User: A helix keeps its backbone hydrogen bonds largely to itself, so antibody loops must grip a surface of side chains, paying to strip water from any charged ones they bury. How does that work on the four-helix bundle copper-binding protein from Niabella?

The target: METFGNRMAELLNRCAAVCDHCAAACLKEKEVELLAACIEADMACAAVCRTTALLLELGIGEQNALLLCAEVCKHCADECNKHEHDHCRACTEICNECAVECGQSAVA

The starting antibody Fv: VH: QVQLQESGPGLVKPSETLSLTCTVSGGSLKGFLWTWIRQPPGKGLEWIGYILVAVVDWYNPSLKSRVTISVDTSKSQFSLKLSSVTAADTAVYYCATTPGRRGYSSEVMGVWGHGTTVTVSS VL: DIQMTQSPSSVSASVGDRVTITCRASQGVSSKLAWYQQKPGKAPKLLIYAAGNLQSGVPSRFSGSGSGTDFTLTISSLQPEDFATYYCQQYTYFPLTFGQGTKVEIK

A model of the two together, with the target as the first chain:
Amino acid sequence: METFGNRMAELLNRCAAVCDHCAAACLKEKEVELLAACIEADMACAAVCRTTALLLELGIGEQNALLLCAEVCKHCADECNKHEHDHCRACTEICNECAVECGQSAVA
Amino acid sequence: QVQLQESGPGLVKPSETLSLTCTVSGGSLKGFLWTWIRQPPGKGLEWIGYILVAVVDWYNPSLKSRVTISVDTSKSQFSLKLSSVTAADTAVYYCATTPGRRGYSSEVMGVWGHGTTVTVSS
Amino acid sequence: DIQMTQSPSSVSASVGDRVTITCRASQGVSSKLAWYQQKPGKAPKLLIYAAGNLQSGVPSRFSGSGSGTDFTLTISSLQPEDFATYYCQQYTYFPLTFGQGTKVEIK
């Protein structure tokens, strides 16, 4: 039986991993300079997702962490959505899901 | 039960701003996705955008430069403003929301208003 | 934007018939797909979410299946109240997009 916290931690860790993969894949593309904003957003999103997962486990600053995570994930999804690479589309999908879930959790 | 009702002018002149209000009764606004969807006459449904109160919002990119969704929690209302309208914006406008704040159905529109017809005409 | 294409555009059927409606996405949308029913002059009503999950209060004769790009809505035994237009909707990518609709008419 999964609790709410377990599902949230799993989502956050998946999102971080997808964002890291996207950043690395973007760096290998021919027109990498067009992906710079996407790469920065990926790096920020991965860091915030991991930090949020940790703070949820510690029971510290949970609401503020979730609000920040929702904002950063939305920004990342918006940046990745500008590109048609498979890794960008995967990142867009998970980051949109993460933004909604974090935002709904923050206000519950 | 949450109930939604759209209100606003039925006729708007070209180049003006369409302004609609959705009144929410029977529930809290926080945690739900407050959504506007429109349907041109005889045609399908178009998602305009939705907002998660005090967190983030999402808009259809085709409309993003012209659209604002806002929430007034003290009046239990959320609104749509669409600027610089043309005849192409003629449609039935629906407000809608998710059936709950959590779970697998929290991203789909399980509760809808009755719709309000907006005509853009000189 | 993800284009959702429904087939058929309309179907003429009798009470008791099995009706199947398909929805194809222009690219993979995983399982985040919903089905709505709309009767003339009324707002849409949610039937199915996450491709196959029946919304509370919806009769069990409605079922959904599929993943990725190809999805179906099935009405196992059509009832008089099921004559309506049906829409699929993906909610994996923004903007959220709907199929063009399938009208189910009485024969």

Model: We can follow it through substitutions, each trial compared with the reference, the best design so far. All structures and outcomes here are computed predictions, untested by experiment. Numbering runs sequentially along each chain, without an antibody numbering scheme.

User: What does heavy Tyr104 to Ser, in CDR-H3, do to the interaction?

Model: It is predicted to tighten it, and Ser is carried forward. The starting design has no reliable placement on the target. Ser makes no lasting contact, so the benefit may be indirect, perhaps from removing a bulky ring.

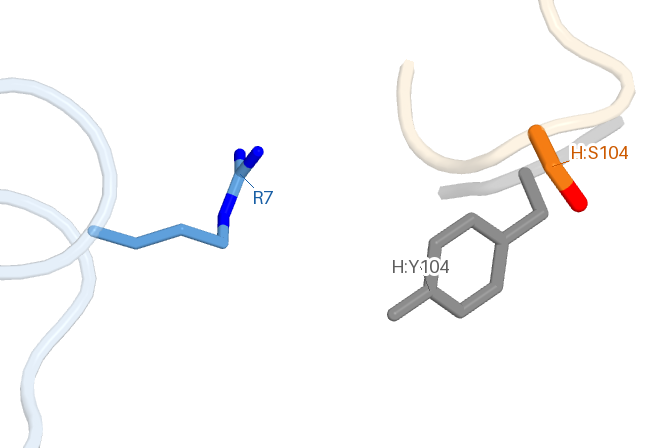
Heavy Tyr104 to Ser with target Arg7; old side chains are gray, new ones orange and target residues blue. Here and below, any dashes link polar atoms that lie close in one sampled model; the text counts only contacts that most of the models share.

User: Does light Tyr93 to Phe, in CDR-L3, match the reference's binding?

Model: It exceeds it in the prediction, and Phe stays. Tyr rests against target Thr92, while Phe also reaches Arg89 and Glu93. Without the hydroxyl, the ring may settle better along their side-chain carbons.

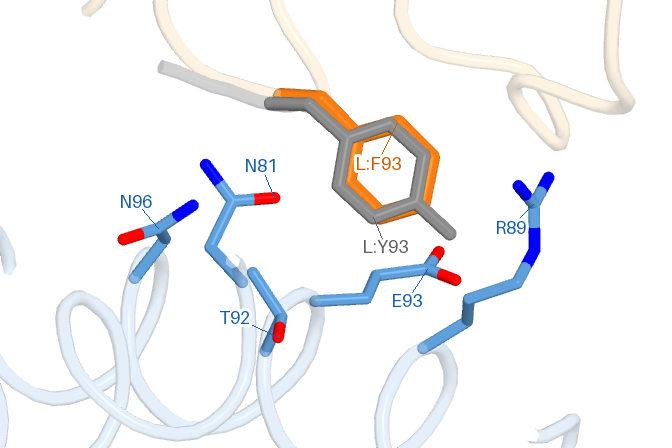
Light Tyr93 to Phe with target Arg89, Thr92 and Glu93.

User: Is the binder stronger or weaker with heavy Leu52 to Phe, in CDR-H2?

Model: Much weaker, as modelled. Leu lies against target Gly103 and Gln104; with Phe, the antibody has no dependable placement. Glycine leaves a shallow hollow on a helix, which may fit Leu but not a rigid ring.

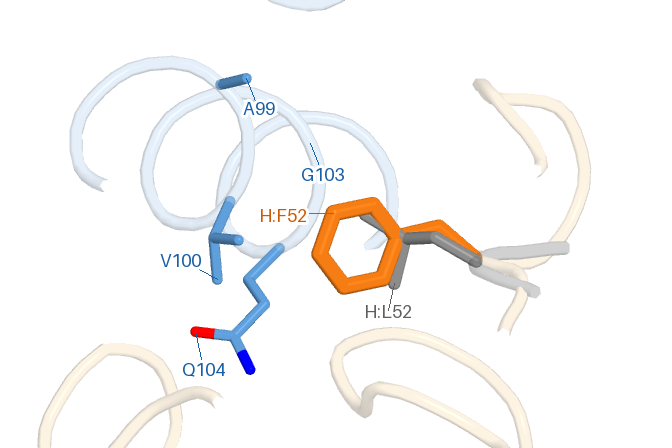
Heavy Leu52 to Phe with target Gly103 and Gln104.

User: With light Lys32 to Gly, in CDR-L1, do we lose affinity?

Model: Yes, predicted affinity falls. Lys grazes target Glu97, and Gly holds no contact. Even that light touch probably supplies useful charge attraction.

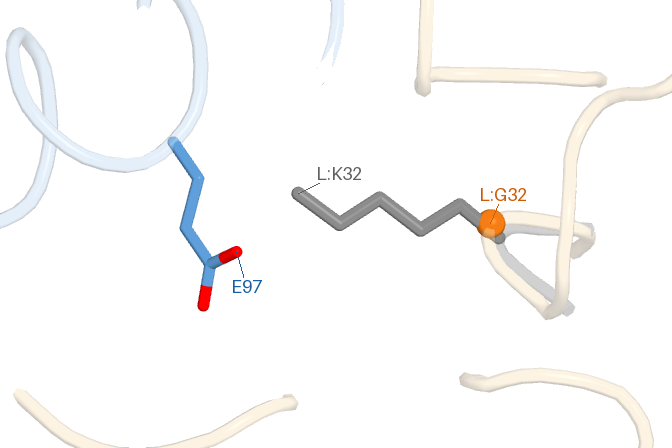
Light Lys32 to Gly with target Glu97.

User: How does light Ser30 to Thr, in the same loop, affect the interaction?

Model: It is expected to loosen it. Both residues hydrogen-bond to target Glu93, and Thr adds packing against it, so the contacts don't explain the loss.

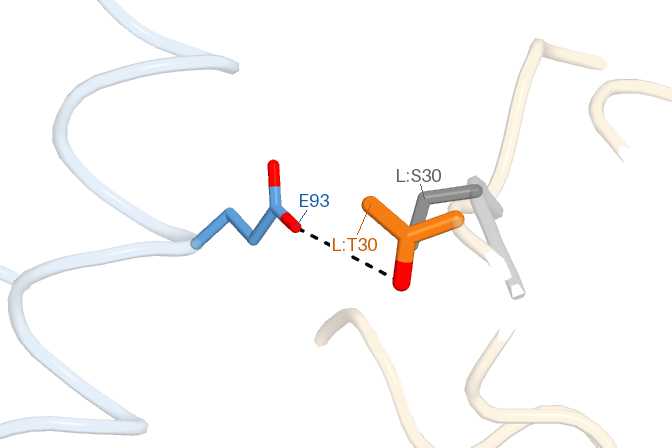
Light Ser30 to Thr with target Glu93.

User: How does heavy Trp58 to Tyr, in CDR-H2, compare with the reference?

Model: Its predicted binding falls far short. Trp packs against target Lys74 and Val100, whereas Tyr leaves the complex uncertain. The smaller ring may be unable to span both.

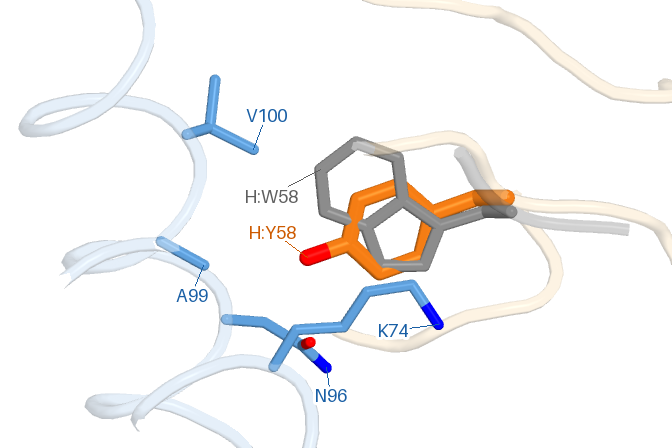
Heavy Trp58 to Tyr with target Lys74 and Val100.

User: Stronger or weaker with heavy Leu33 to Val, in CDR-H1?

Model: Far weaker, by prediction. Leu only brushes target Val100 and Gln104, yet with Val no clear binding position emerges. Leu may support the surrounding loops.

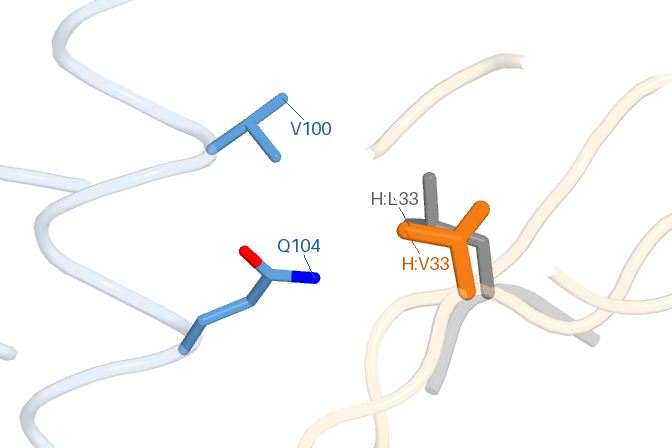
Heavy Leu33 to Val with target Val100 and Gln104.

User: Does light Gln27 to Ala, in CDR-L1, cost affinity?

Model: No, predicted affinity rises, and Ala joins the reference. Gln hydrogen-bonds to and packs against target Arg89, which Ala scarcely reaches. The contacts don't account for this gain.

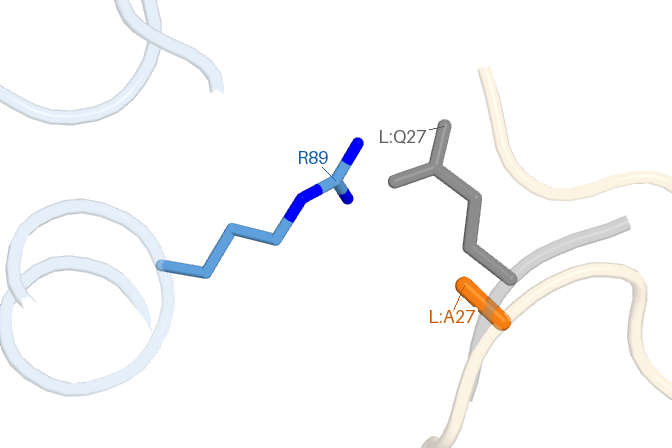
Light Gln27 to Ala with target Arg89.

User: What does heavy Val56 to Leu, in CDR-H2, do?

Model: It tightens the modelled interaction and is kept. Val sits against target Glu71 and Lys74, Leu against Ala70 and Lys74. The longer side chain plausibly finds a better nonpolar partner in alanine.

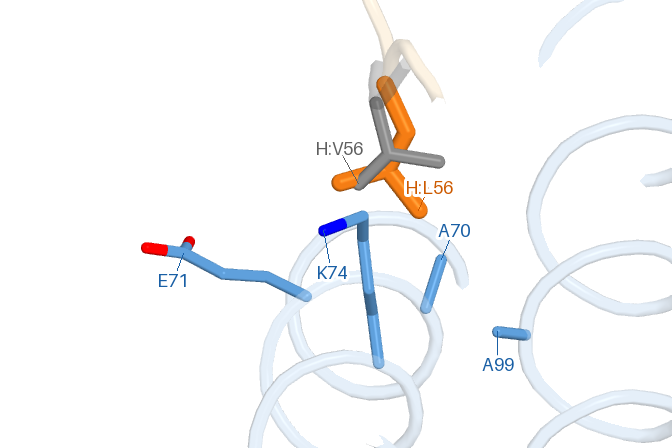
Heavy Val56 to Leu with target Ala70, Glu71 and Lys74.

User: Does heavy Leu52 to His retain the reference's binding?

Model: It falls far short in the prediction. Leu's fit against target Gly103 and Gln104 gives way to an uncertain complex. A smaller, polar ring appears to suit this spot poorly too.

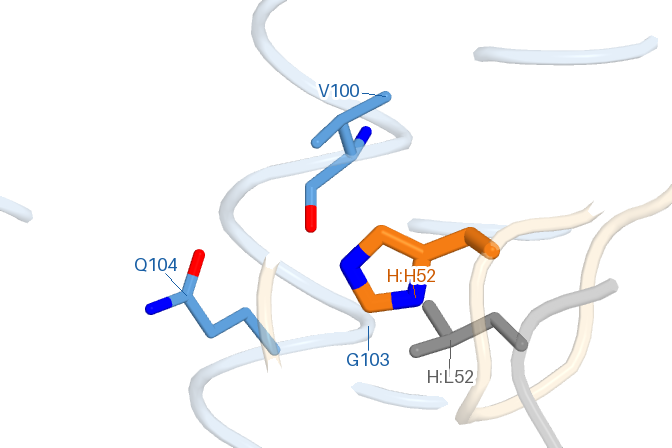
Heavy Leu52 to His with target Gly103 and Gln104.

User: And heavy Leu52 to Tyr: stronger or weaker?

Model: Much weaker, as computed. Again no reliable placement replaces Leu's packing on target Gly103 and Gln104. Rings of differing polarity all fare badly, suggesting that shape is the problem.

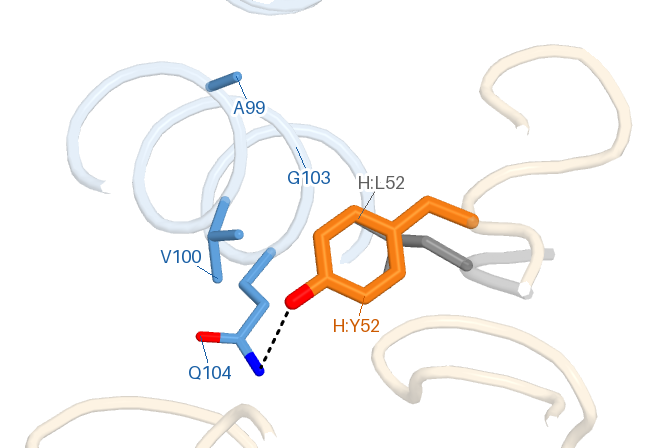
Heavy Leu52 to Tyr with target Gly103 and Gln104.

User: If we combine heavy Arg102 to Gly and Glu107 to Leu, both in CDR-H3, with light Ala27 to Gln, do we lose affinity?

Model: No, we are predicted to gain it, and all three are carried forward. Heavy Arg102 skims target Ser105 and Ala108, whereas Gly hydrogen-bonds through its backbone to Gln104. Heavy Glu107 packs on target Val100 but sits near the like-charged Glu101; Leu removes that charge and just grazes Val100. Light Gln27 recovers its bond and packing with target Arg89.

Elsewhere, heavy Gly103 and light Gly28 gain backbone hydrogen bonds to target Glu101 and Arg89 respectively, and heavy Leu56 reaches target Ala99. Heavy Lys30 leaves target Val107, and heavy Ser106 loses its bonds to target Gln104. Less repulsion and a more flexible loop may help, but no single substitution can take the credit.

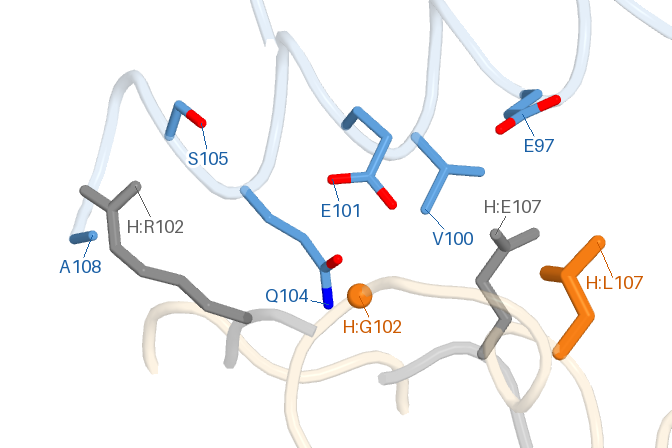
Heavy Arg102 to Gly and Glu107 to Leu with target Val100, Glu101, Gln104, Ser105 and Ala108.

User: What does heavy Leu33 to Ile do to the interaction?

Model: It loosens it greatly in the prediction. Both lightly touch target Val100 and Gln104, but light Gly28 loses its backbone bond to target Arg89. Ile, like Val, branches next to the backbone, which may shift the loops.

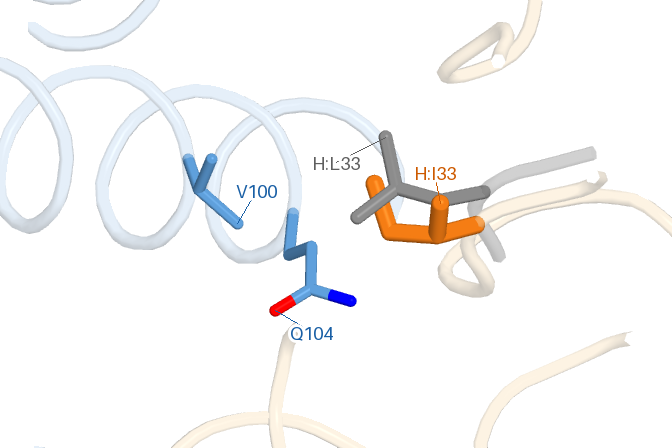
Heavy Leu33 to Ile with target Val100 and Gln104.

User: How do heavy Leu33 to Thr, heavy Leu52 to His and light Phe93 to Glu together compare with the reference?

Model: Predicted binding falls far short, with no trustworthy placement. Polar groups replace nonpolar ones facing target Val100, Gly103, Gln104, Arg89 and Thr92. His alone is already damaging, so the other two cannot be judged separately.

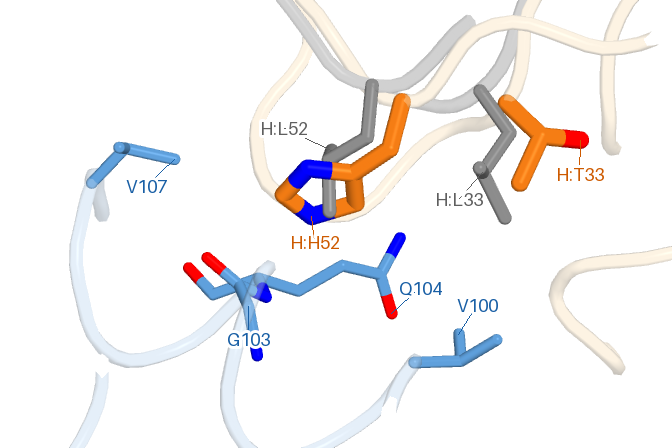
Heavy Leu52 to His and Leu33 to Thr, laid onto the earlier design's pose, with target Val100, Gly103 and Gln104.

User: Stronger or weaker with heavy Gly31 to Ala, in CDR-H1?

Model: Much weaker, as modelled. The backbone hydrogen bond to target Gln104 survives, so contacts give no explanation. The loop may need a turn that glycine makes more easily.

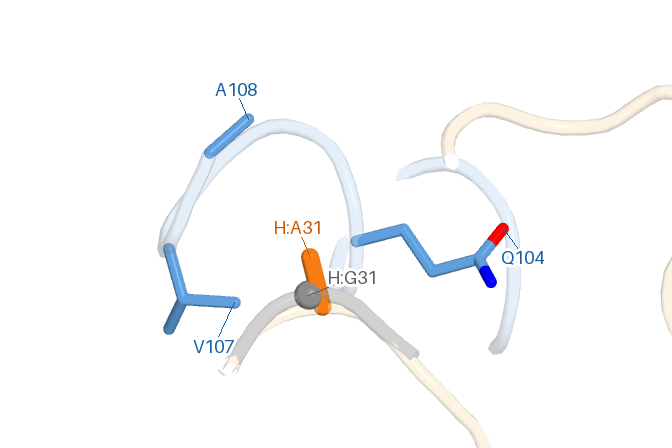
Heavy Gly31 to Ala with target Gln104, Val107 and Ala108.

User: If heavy Ser104 goes back to Tyr, do we lose affinity?

Model: Yes, computed affinity falls. Neither residue holds a target contact, but light Thr92 loses its backbone bond to target Asn96. This again suggests an indirect effect.

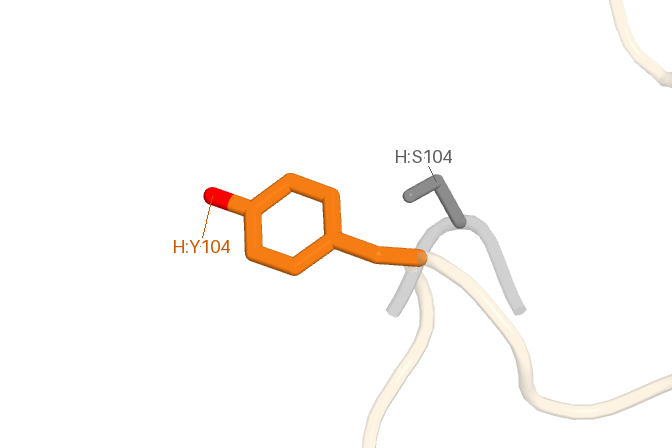
Heavy Ser104 to Tyr, with no target residue close enough to draw.

User: What does heavy Leu33 to Val do in the present reference?

Model: It is predicted to loosen the interaction sharply. Val keeps the faint contacts with target Val100 and Gln104, but heavy Trp58 leaves Val100 and hydrogen-bonds to target Asp78. That fits a role for Leu33 in positioning its neighbours.

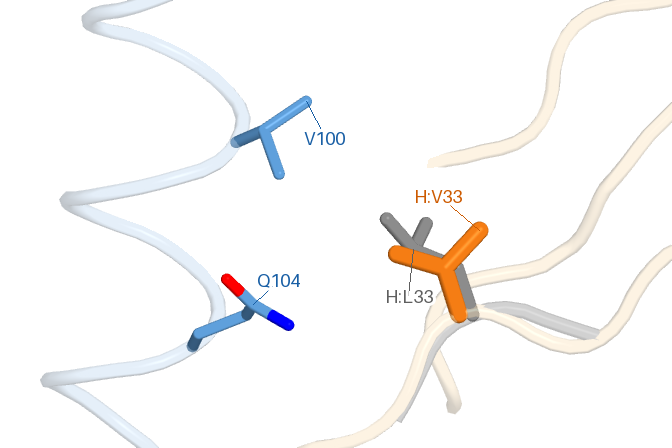
Heavy Leu33 to Val with target Val100 and Gln104.

User: Does light Phe93 to Val retain the reference's binding?

Model: It falls short in the prediction. Phe covers target Arg89 and Thr92, Val only Thr92. Nonpolar character seems insufficient without the ring's reach.

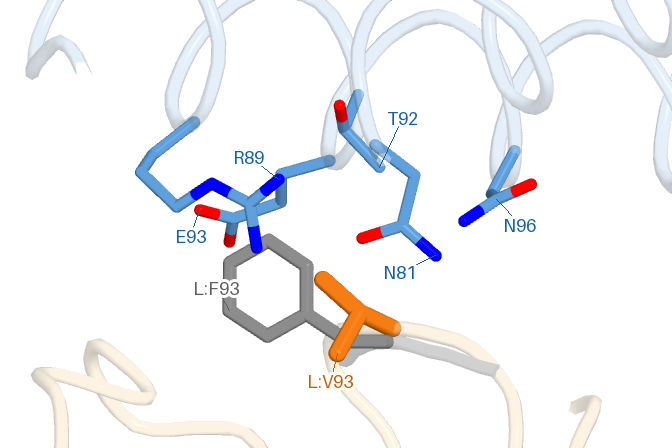
Light Phe93 to Val with target Arg89 and Thr92.

User: Which design is best overall?

Model: The one from trial 12, with heavy Leu56, Gly102, Ser104 and Leu107, light Phe93, and light Gln27 restored. Its interface is confidently modelled, and it is predicted to bind far better than the start.

Its sequence: VH: QVQLQESGPGLVKPSETLSLTCTVSGGSLKGFLWTWIRQPPGKGLEWIGYILVAVLDWYNPSLKSRVTISVDTSKSQFSLKLSSVTAADTAVYYCATTPGRGGSSSLVMGVWGHGTTVTVSS VL: DIQMTQSPSSVSASVGDRVTITCRASQGVSSKLAWYQQKPGKAPKLLIYAAGNLQSGVPSRFSGSGSGTDFTLTISSLQPEDFATYYCQQYTFFPLTFGQGTKVEIK

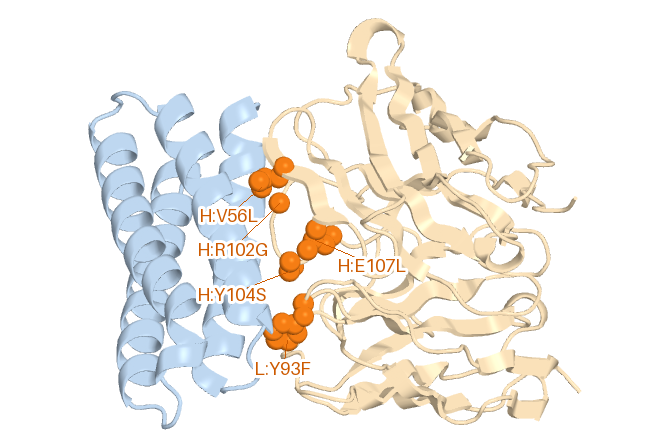
The final complex, target pale blue and binder pale orange, with side chains that differ from the start as orange spheres.

User: What does this target want from a binder?

Model: On the heavy chain, the predictions favor closely fitted nonpolar side chains: Leu52 against target Gly103 and Gln104, Leu56 against Ala70, Glu71, Lys74 and Ala99, and Trp58 across Lys74 and Val100. Heavy glycines 31, 102 and 103 offer backbone hydrogen bonds to target Gln104 and Glu101, while heavy Leu33 and a small residue at heavy 104 seem to help indirectly.

On the light chain, they favor Phe93 over target Arg89 and Thr92, Ser30 bonding to Glu93, and Lys32 in a salt bridge with Glu97. Backbone bonds from light Gly28, Thr92 and Phe94 reach target Arg89, Asn96 and Asn81 respectively.

They disfavor rings at heavy 52, branching beside the backbone at heavy 33 or light 30, Ala at heavy 31, Tyr at heavy 104, and smaller side chains at heavy 58, light 32 or light 93. An acidic residue near target Glu101 may also be worth avoiding, though that substitution is never tested alone.